Engineer: What chemical problem does this site pose?

Analyst: The target, a Rhodobacterales protein with an AsnC/Lrp ligand binding domain, presents a strand edge beside helices that mix greasy and charged side chains. A binder has to satisfy backbone hydrogen bonds, cover hydrophobic surface and accommodate those charges all at once.

Engineer: The target sequence is MKCSDQDLQVLRELQSDATLSLAQLSERTGIAQSTLWRKLQEFDKRGLIMRRVSILNPKLLDCGLCVLAHISLADHSLETVNGFLRLVNAHGEIQECHKTSGSADYILKIRVKDMDEYEEFLTHNFLRSGFVQNVLSNFVMKSEKDVTELPI

The starting minibinder, 93 residues long, is GESVTADHLRDYAVQIRFEGRNPSEAALLLFRIAHQVLKEIALEGFTEEVVRRAVARYPGRISAEFTDIDGRPEVVLRSSDGRARATIRRVPS

Backbone model:
Amino acid sequence: MKCSDQDLQVLRELQSDATLSLAQLSERTGIAQSTLWRKLQEFDKRGLIMRRVSILNPKLLDCGLCVLAHISLADHSLETVNGFLRLVNAHGEIQECHKTSGSADYILKIRVKDMDEYEEFLTHNFLRSGFVQNVLSNFVMKSEKDVTELPI
Amino acid sequence: GESVTADHLRDYAVQIRFEGRNPSEAALLLFRIAHQVLKEIALEGFTEEVVRRAVARYPGRISAEFTDIDGRPEVVLRSSDGRARATIRRVPS
């Protein structure tokens, strides 16, 4: 299903500032407010807008340590894969979980307060499970770019 | 203890590998010990002296091998039962 050029124009504005009123959005796009209202309903129905959330500053909220954990599973049986993913989905410290090609099976993006919390979190929730054979922890020194906007 | 932040950890990576499916308590303890050794390294520097002092706090719980090739220090820690191995290394910046 393709978006029209007008649909993309509206989505570009929304992905950069979701607080825009219909009047502001109309002013920026040149599209009548009634048309925008209908498009927004259609975007939600079609799933083009997955969610609307605030982006928080992790350093100011005791989540300042970011770890990229490269996980290799103990094996690739359905029990192990599903068990691992169930644990991932149960823990809010994990912001991202990507199945990757290469030497690791998954890369997790984990946010905790400090290294003690990281160690305790991983030990209690993942290592004791027996699903994990290898963890390589890369501590994020600086996030040079971390944006949500799609290149549309 | 002293808290270790992202600024302290800037150039380091920690890897742990378990042998077998169900890690022993000695293997799980290695993961904790490796992070405590990393804390000493992060605060005081990655040298053989710092590593030796940090490891000495865990007699009988681990074995350790320190190497440094061309300014790239690495320490390998092994659990007492041989069922886990942890590596702390400086990564290129």

How does it sit, and what is the evidence?

Analyst: The binder's first strand pairs with the target's strand around Val135 and Ser137, while its second helix lies across target residues from Met115 to Arg128. Structures and outcomes alike are computed, with a model's judgment of the interface standing in for an assay. Each variant is compared with the parent sequence, meaning the best design so far.

Engineer: What does R17Q do in the binder's first strand?

Analyst: Predicted affinity is higher. Arg17 hydrogen-bonds to the target's Gln133 and rests against it, whereas Gln17 lies on Leu136. The strand pairing slides by two residues: the binder's Ile16 replaces Val14 as backbone partner of the target's Ser137. Binder Gln15 trades target Asn134 for Asn138, and binder Ala13 meets target Met141. The gain may come from this new register as a whole. R17Q joins the parent sequence.

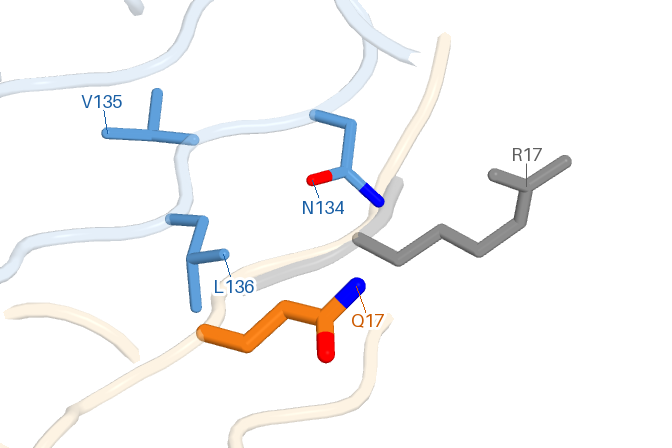
R17Q near target Asn134, Val135 and Leu136, with the old binder laid onto the new pose, the old side chain gray, the new one orange and target residues blue. Only one of the repeated predictions is pictured each time, with dashes for its possible hydrogen bonds; the text follows the consensus of the predictions, so the two can differ.

Engineer: And K39L, in the second helix?

Analyst: The modelled interface deteriorates. Lys39 lies against the target's Met115 and forms a salt bridge with Asp116, and leucine keeps only the Met115 contact. The pose shifts, the binder's Ser3 and Val4 lose their hold, and the strand slips back to its starting register. Hydrophobic contact alone seems insufficient here.

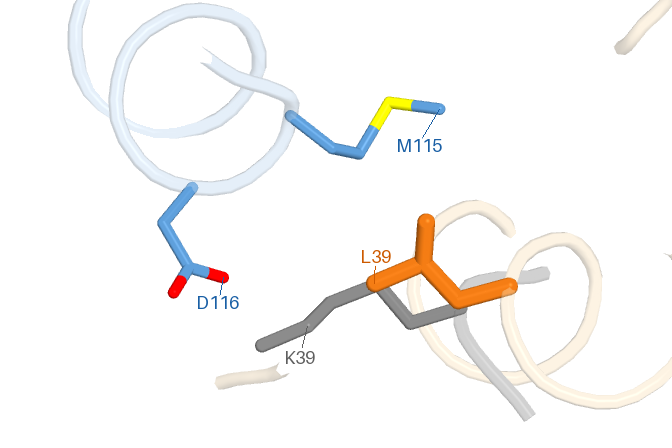
K39L beside target Met115 and Asp116.

Engineer: What about reversing that charge with K39E?

Analyst: Predicted affinity is far lower. Glutamate still touches the target's Met115, but places a negative charge beside Asp116, probably turning attraction into repulsion. Again the pose moves and the binder's N-terminal contacts go.

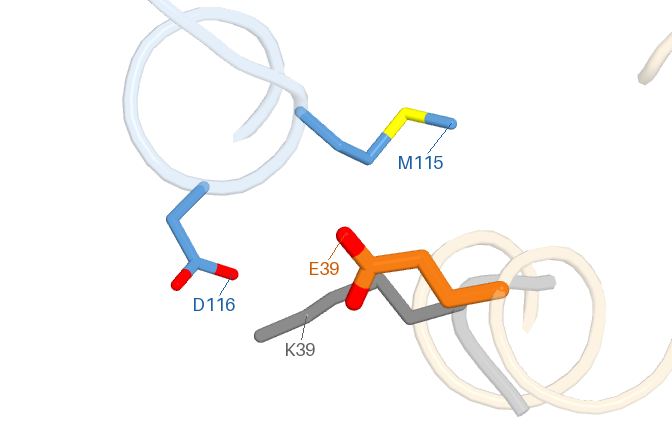
K39E with target Met115 and Asp116.

Engineer: How does F31Q fare, earlier in that helix?

Analyst: It is expected to hurt badly. Phe31 covers the target's Glu119, Leu122 and Leu127. Glutamine retains only Leu127 and adds a hydrogen bond to Thr123, while the strand loses its new register. One polar bond apparently cannot replace a broad ring on this largely greasy patch.

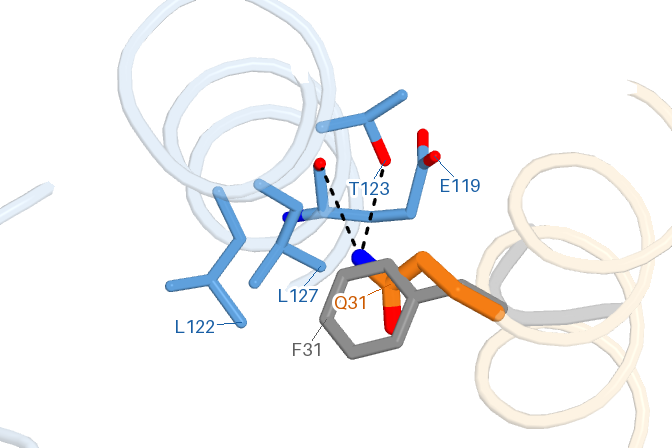
F31Q among target Glu119, Leu122, Thr123 and Leu127.

Engineer: What happens with E25K, near that helix's start?

Analyst: Predicted affinity is essentially unchanged. Glu25 forms a salt bridge with the target's Arg128, and lysine finds no lasting partner. That bridge seems dispensable, perhaps because water competes for it. The parent sequence keeps glutamate.

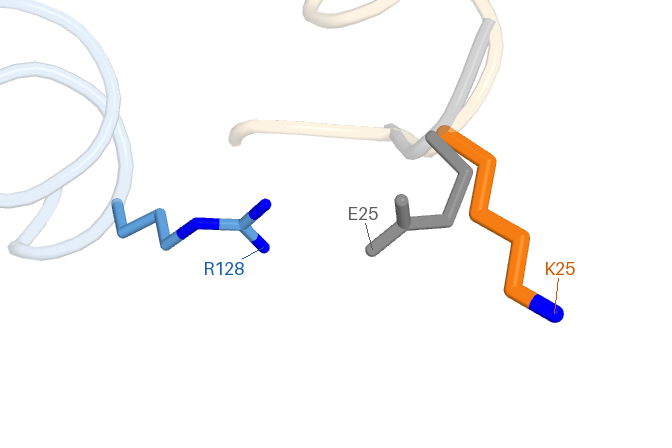
E25K and target Arg128.

Engineer: What follows from F18Y, in the first strand?

Analyst: The modelled interface deteriorates sharply. Phe18 rests on the target's Leu127 and makes a backbone hydrogen bond with Val135. Tyrosine loses Leu127 and pairs with Gln133 instead, as the strand returns to its starting register. The added hydroxyl may be hard to accommodate in a snug, nonpolar spot.

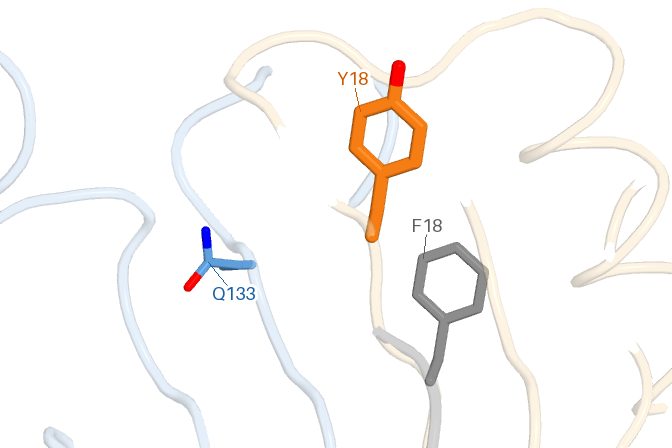
F18Y near target Gln133, with the old binder laid onto the new pose.

Engineer: What about V4I, in the N-terminal loop?

Analyst: This swap is predicted to diminish binding greatly. Both valine and isoleucine touch the target's Met115 and hydrogen-bond to its backbone, so the local contacts do not explain it. Elsewhere, binder Ser3 releases target Asp114 and the strand slips back.

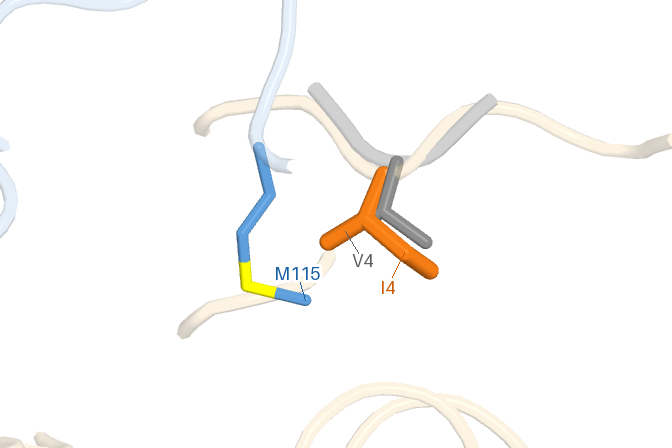
V4I against target Met115.

Engineer: And A6L, in the first helix?

Analyst: It is expected to hurt. Ala6 only grazes the target's Gly64, Leu65 and Val140, while leucine settles on Leu65. However, hydrogen bonds disappear, including binder Val4 to target Met115 and binder Gln36 to target Asp116. The added bulk may nudge other parts out of place.

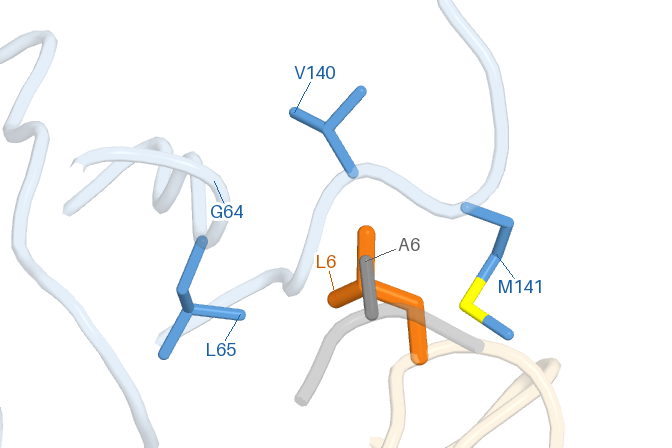
A6L near target Gly64, Leu65, Val140 and Met141.

Engineer: How does V4L compare with the parent sequence?

Analyst: Predicted affinity is much lower. Leucine preserves both kinds of contact with the target's Met115, yet the strand again loses its new register. Since two differently branched, larger side chains both fare poorly, I infer that space is limited, though the contacts show no direct cause.

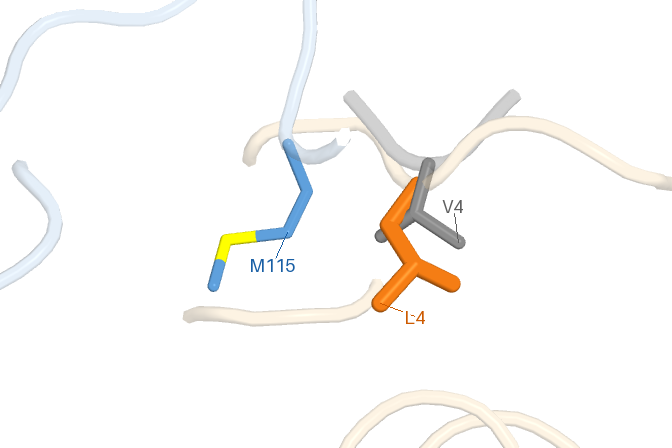
V4L against target Met115.

Engineer: What does K39Q give?

Analyst: The modelled interface deteriorates severely. Glutamine keeps the contact with the target's Met115 and replaces the Asp116 salt bridge with a hydrogen bond, but the pose shifts and binder Ser3 and Val4 detach. With leucine and glutamate also losing ground, the positive charge looks important. Why glutamine costs more than leucine is unclear.

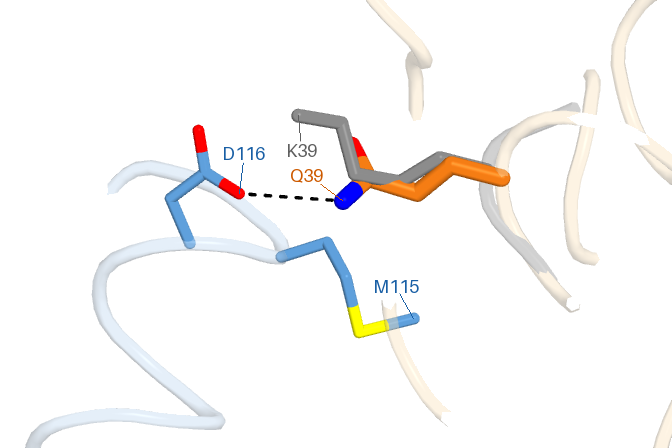
K39Q beside target Met115 and Asp116.

Engineer: What about R10W, in the first helix?

Analyst: It is predicted to diminish binding. Arginine and tryptophan each just brush the target's Met141, so the large ring gains little. Binder Ala13 loses its own contact with Met141, and binder Arg21 leaves target Ala74, which may reflect a disturbed fit.

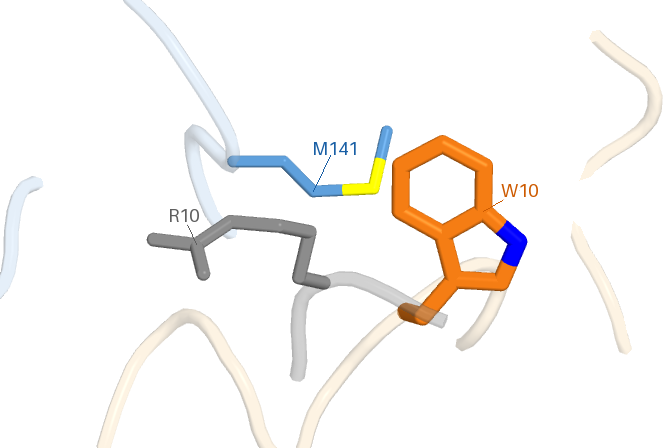
R10W near target Met141.

Engineer: And S3Y, near the N-terminus?

Analyst: Predicted affinity is lower. Ser3 hydrogen-bonds to the target's Asp114, while tyrosine makes no persistent contact. The pose shifts and neighboring binder Val4 leaves target Met115, suggesting that the ring unsettles this loop.

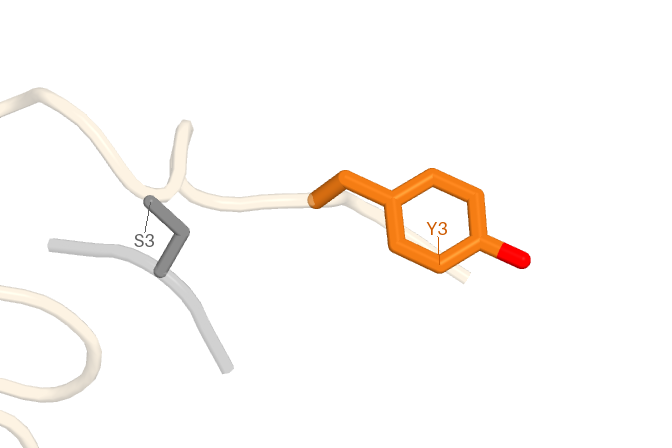
S3Y, with the old binder laid onto the new pose and no target residue close enough to be drawn.

Engineer: How does T5H fare in the same loop?

Analyst: The modelled interface deteriorates. Thr5 lightly touches the target's Leu65, Lys113 and Asp114. Histidine leans on Lys113 and hydrogen-bonds to its backbone, but binder Gln36 loses target Asp116 and binder Arg21 loses target Ala74. A local gain may be outweighed by losses elsewhere.

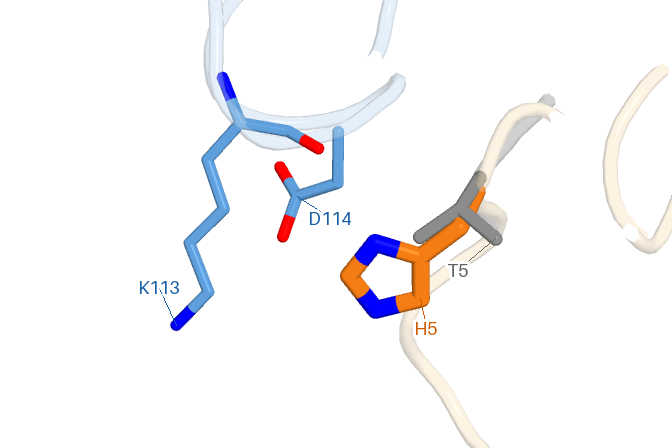
T5H beside target Lys113 and Asp114.

Engineer: What about the smaller T5S?

Analyst: That swap is expected to hurt as well. Serine has no stable target contact, binder Val4 stops resting on target Met115, and the strand slips back. Threonine's branched shape, which neither replacement shares, may help organize the loop.

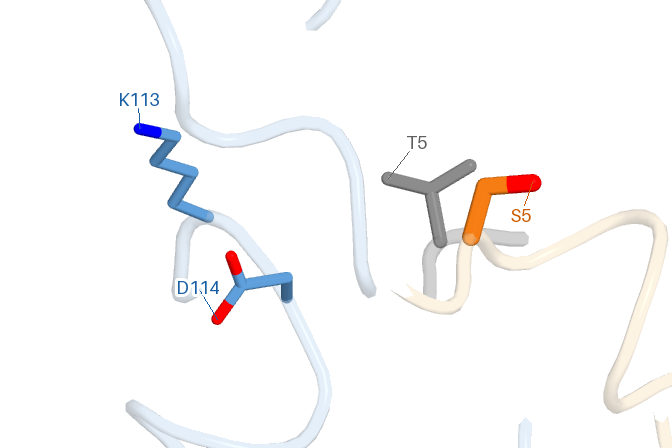
T5S beside target Lys113 and Asp114.

Engineer: What does A42L do, late in the second helix?

Analyst: It is predicted to boost binding. Ala42 has no consistent target contact, while leucine just reaches the target's Met115. Binder Arg32 also gains a salt bridge with target Glu119, although binder Arg10 now sits near the like-charged target Lys59. Leucine may extend the hydrophobic cover over Met115 or steady the helix, but so light a touch leaves the reason uncertain. The parent sequence now carries R17Q+A42L.

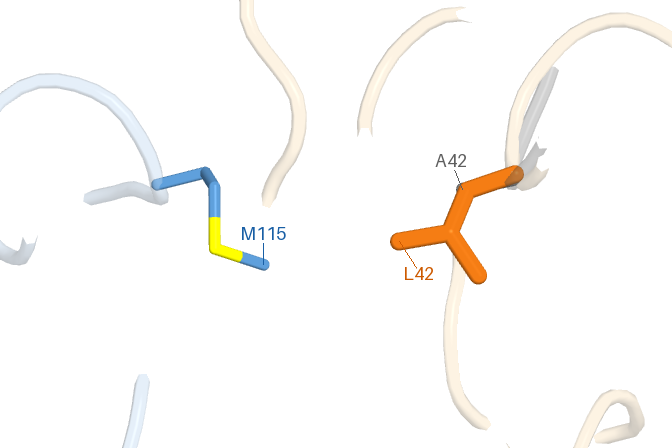
A42L near target Met115.

Engineer: And A84S, in the fourth strand?

Analyst: The modelled interface holds about level. Neither alanine nor serine engages the target, which fits a position outside the interface. Binder Pro23 picks up a contact with target Arg128 without evident benefit, and alanine stays.

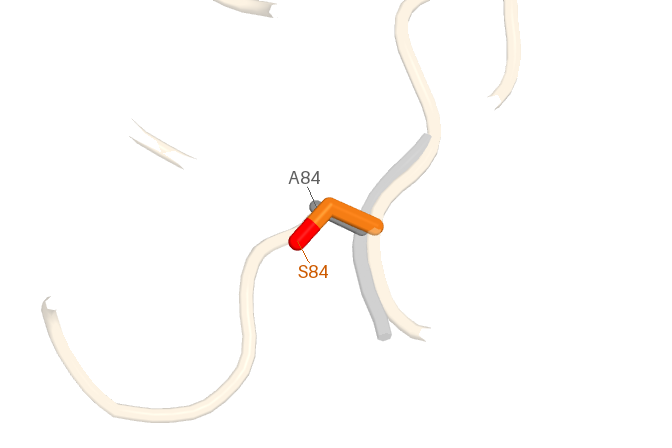
A84S, with no target residue close enough to be drawn.

Engineer: What comes of R10A?

Analyst: Predicted affinity hardly moves. Alanine removes the positive charge near the target's Lys59 and only skims Met141. Any repulsion there is probably mild, and the position seems to tolerate a small side chain better than tryptophan's bulk. Arginine is retained.

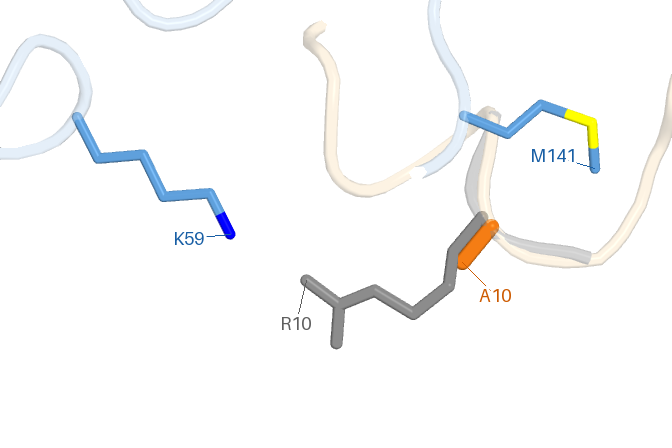
R10A with target Lys59 and Met141.

Engineer: How about S3D?

Analyst: It is expected to make little difference. Aspartate gives up serine's hydrogen bond to the target's Asp114 and sits near the negative charges of Asp114 and Asp116. The contacts do not explain this tolerance, but it suggests that tyrosine's trouble lies in its bulk more than in the lost bond. Serine stays.

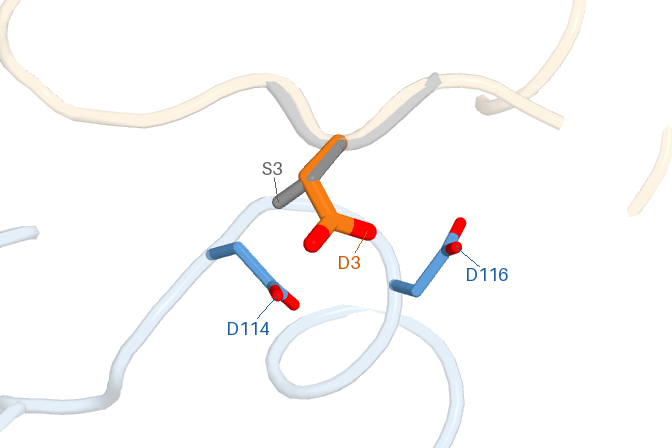
S3D near target Asp114 and Asp116.

Engineer: Which design comes out best overall?

Analyst: R17Q+A42L, with a confidently modelled interface and predicted affinity far higher than at the start. Its sequence is GESVTADHLRDYAVQIQFEGRNPSEAALLLFRIAHQVLKEILLEGFTEEVVRRAVARYPGRISAEFTDIDGRPEVVLRSSDGRARATIRRVPS

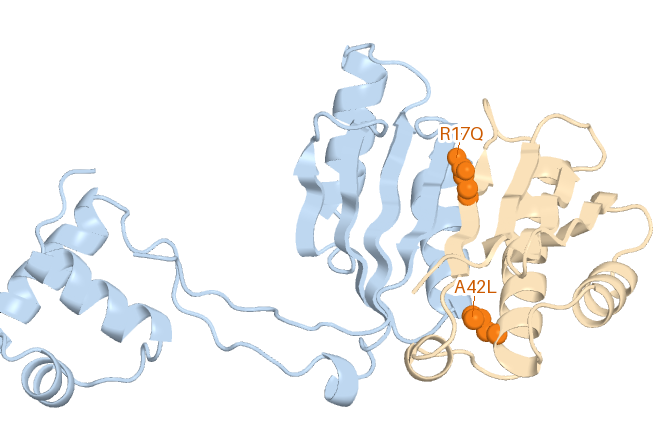
The whole final complex, with the target pale blue, the binder pale orange and the side chains that differ from the start as orange spheres.

Engineer: So what does this target want from a binder?

Analyst: The predictions favor a strand in the register that accompanies Gln17, with binder Ile16, Phe18 and Gly20 pairing with target Ser137, Val135 and Gln133. Many of the poorer variants lose that register, even when the swap lies outside the strand.

They also favor hydrophobic cover in two places. Binder Phe18, Leu28 and Phe31 gather around target Leu127, while binder Val4, His35, Leu38 and, more lightly, Leu42 surround target Met115. Among the charges tested, binder Lys39 facing target Asp116 matters most, whereas binder Glu25 and Arg10 appear replaceable.

On the binder, the predictions argue against a hydroxyl on the ring at 18, a polar amide at 31, a neutral or acidic residue at 39, and bulkier side chains at 3, 4, 6 and 10. They favor keeping threonine at 5, where even a replacement that adds a contact leaves the modelled interface poorer.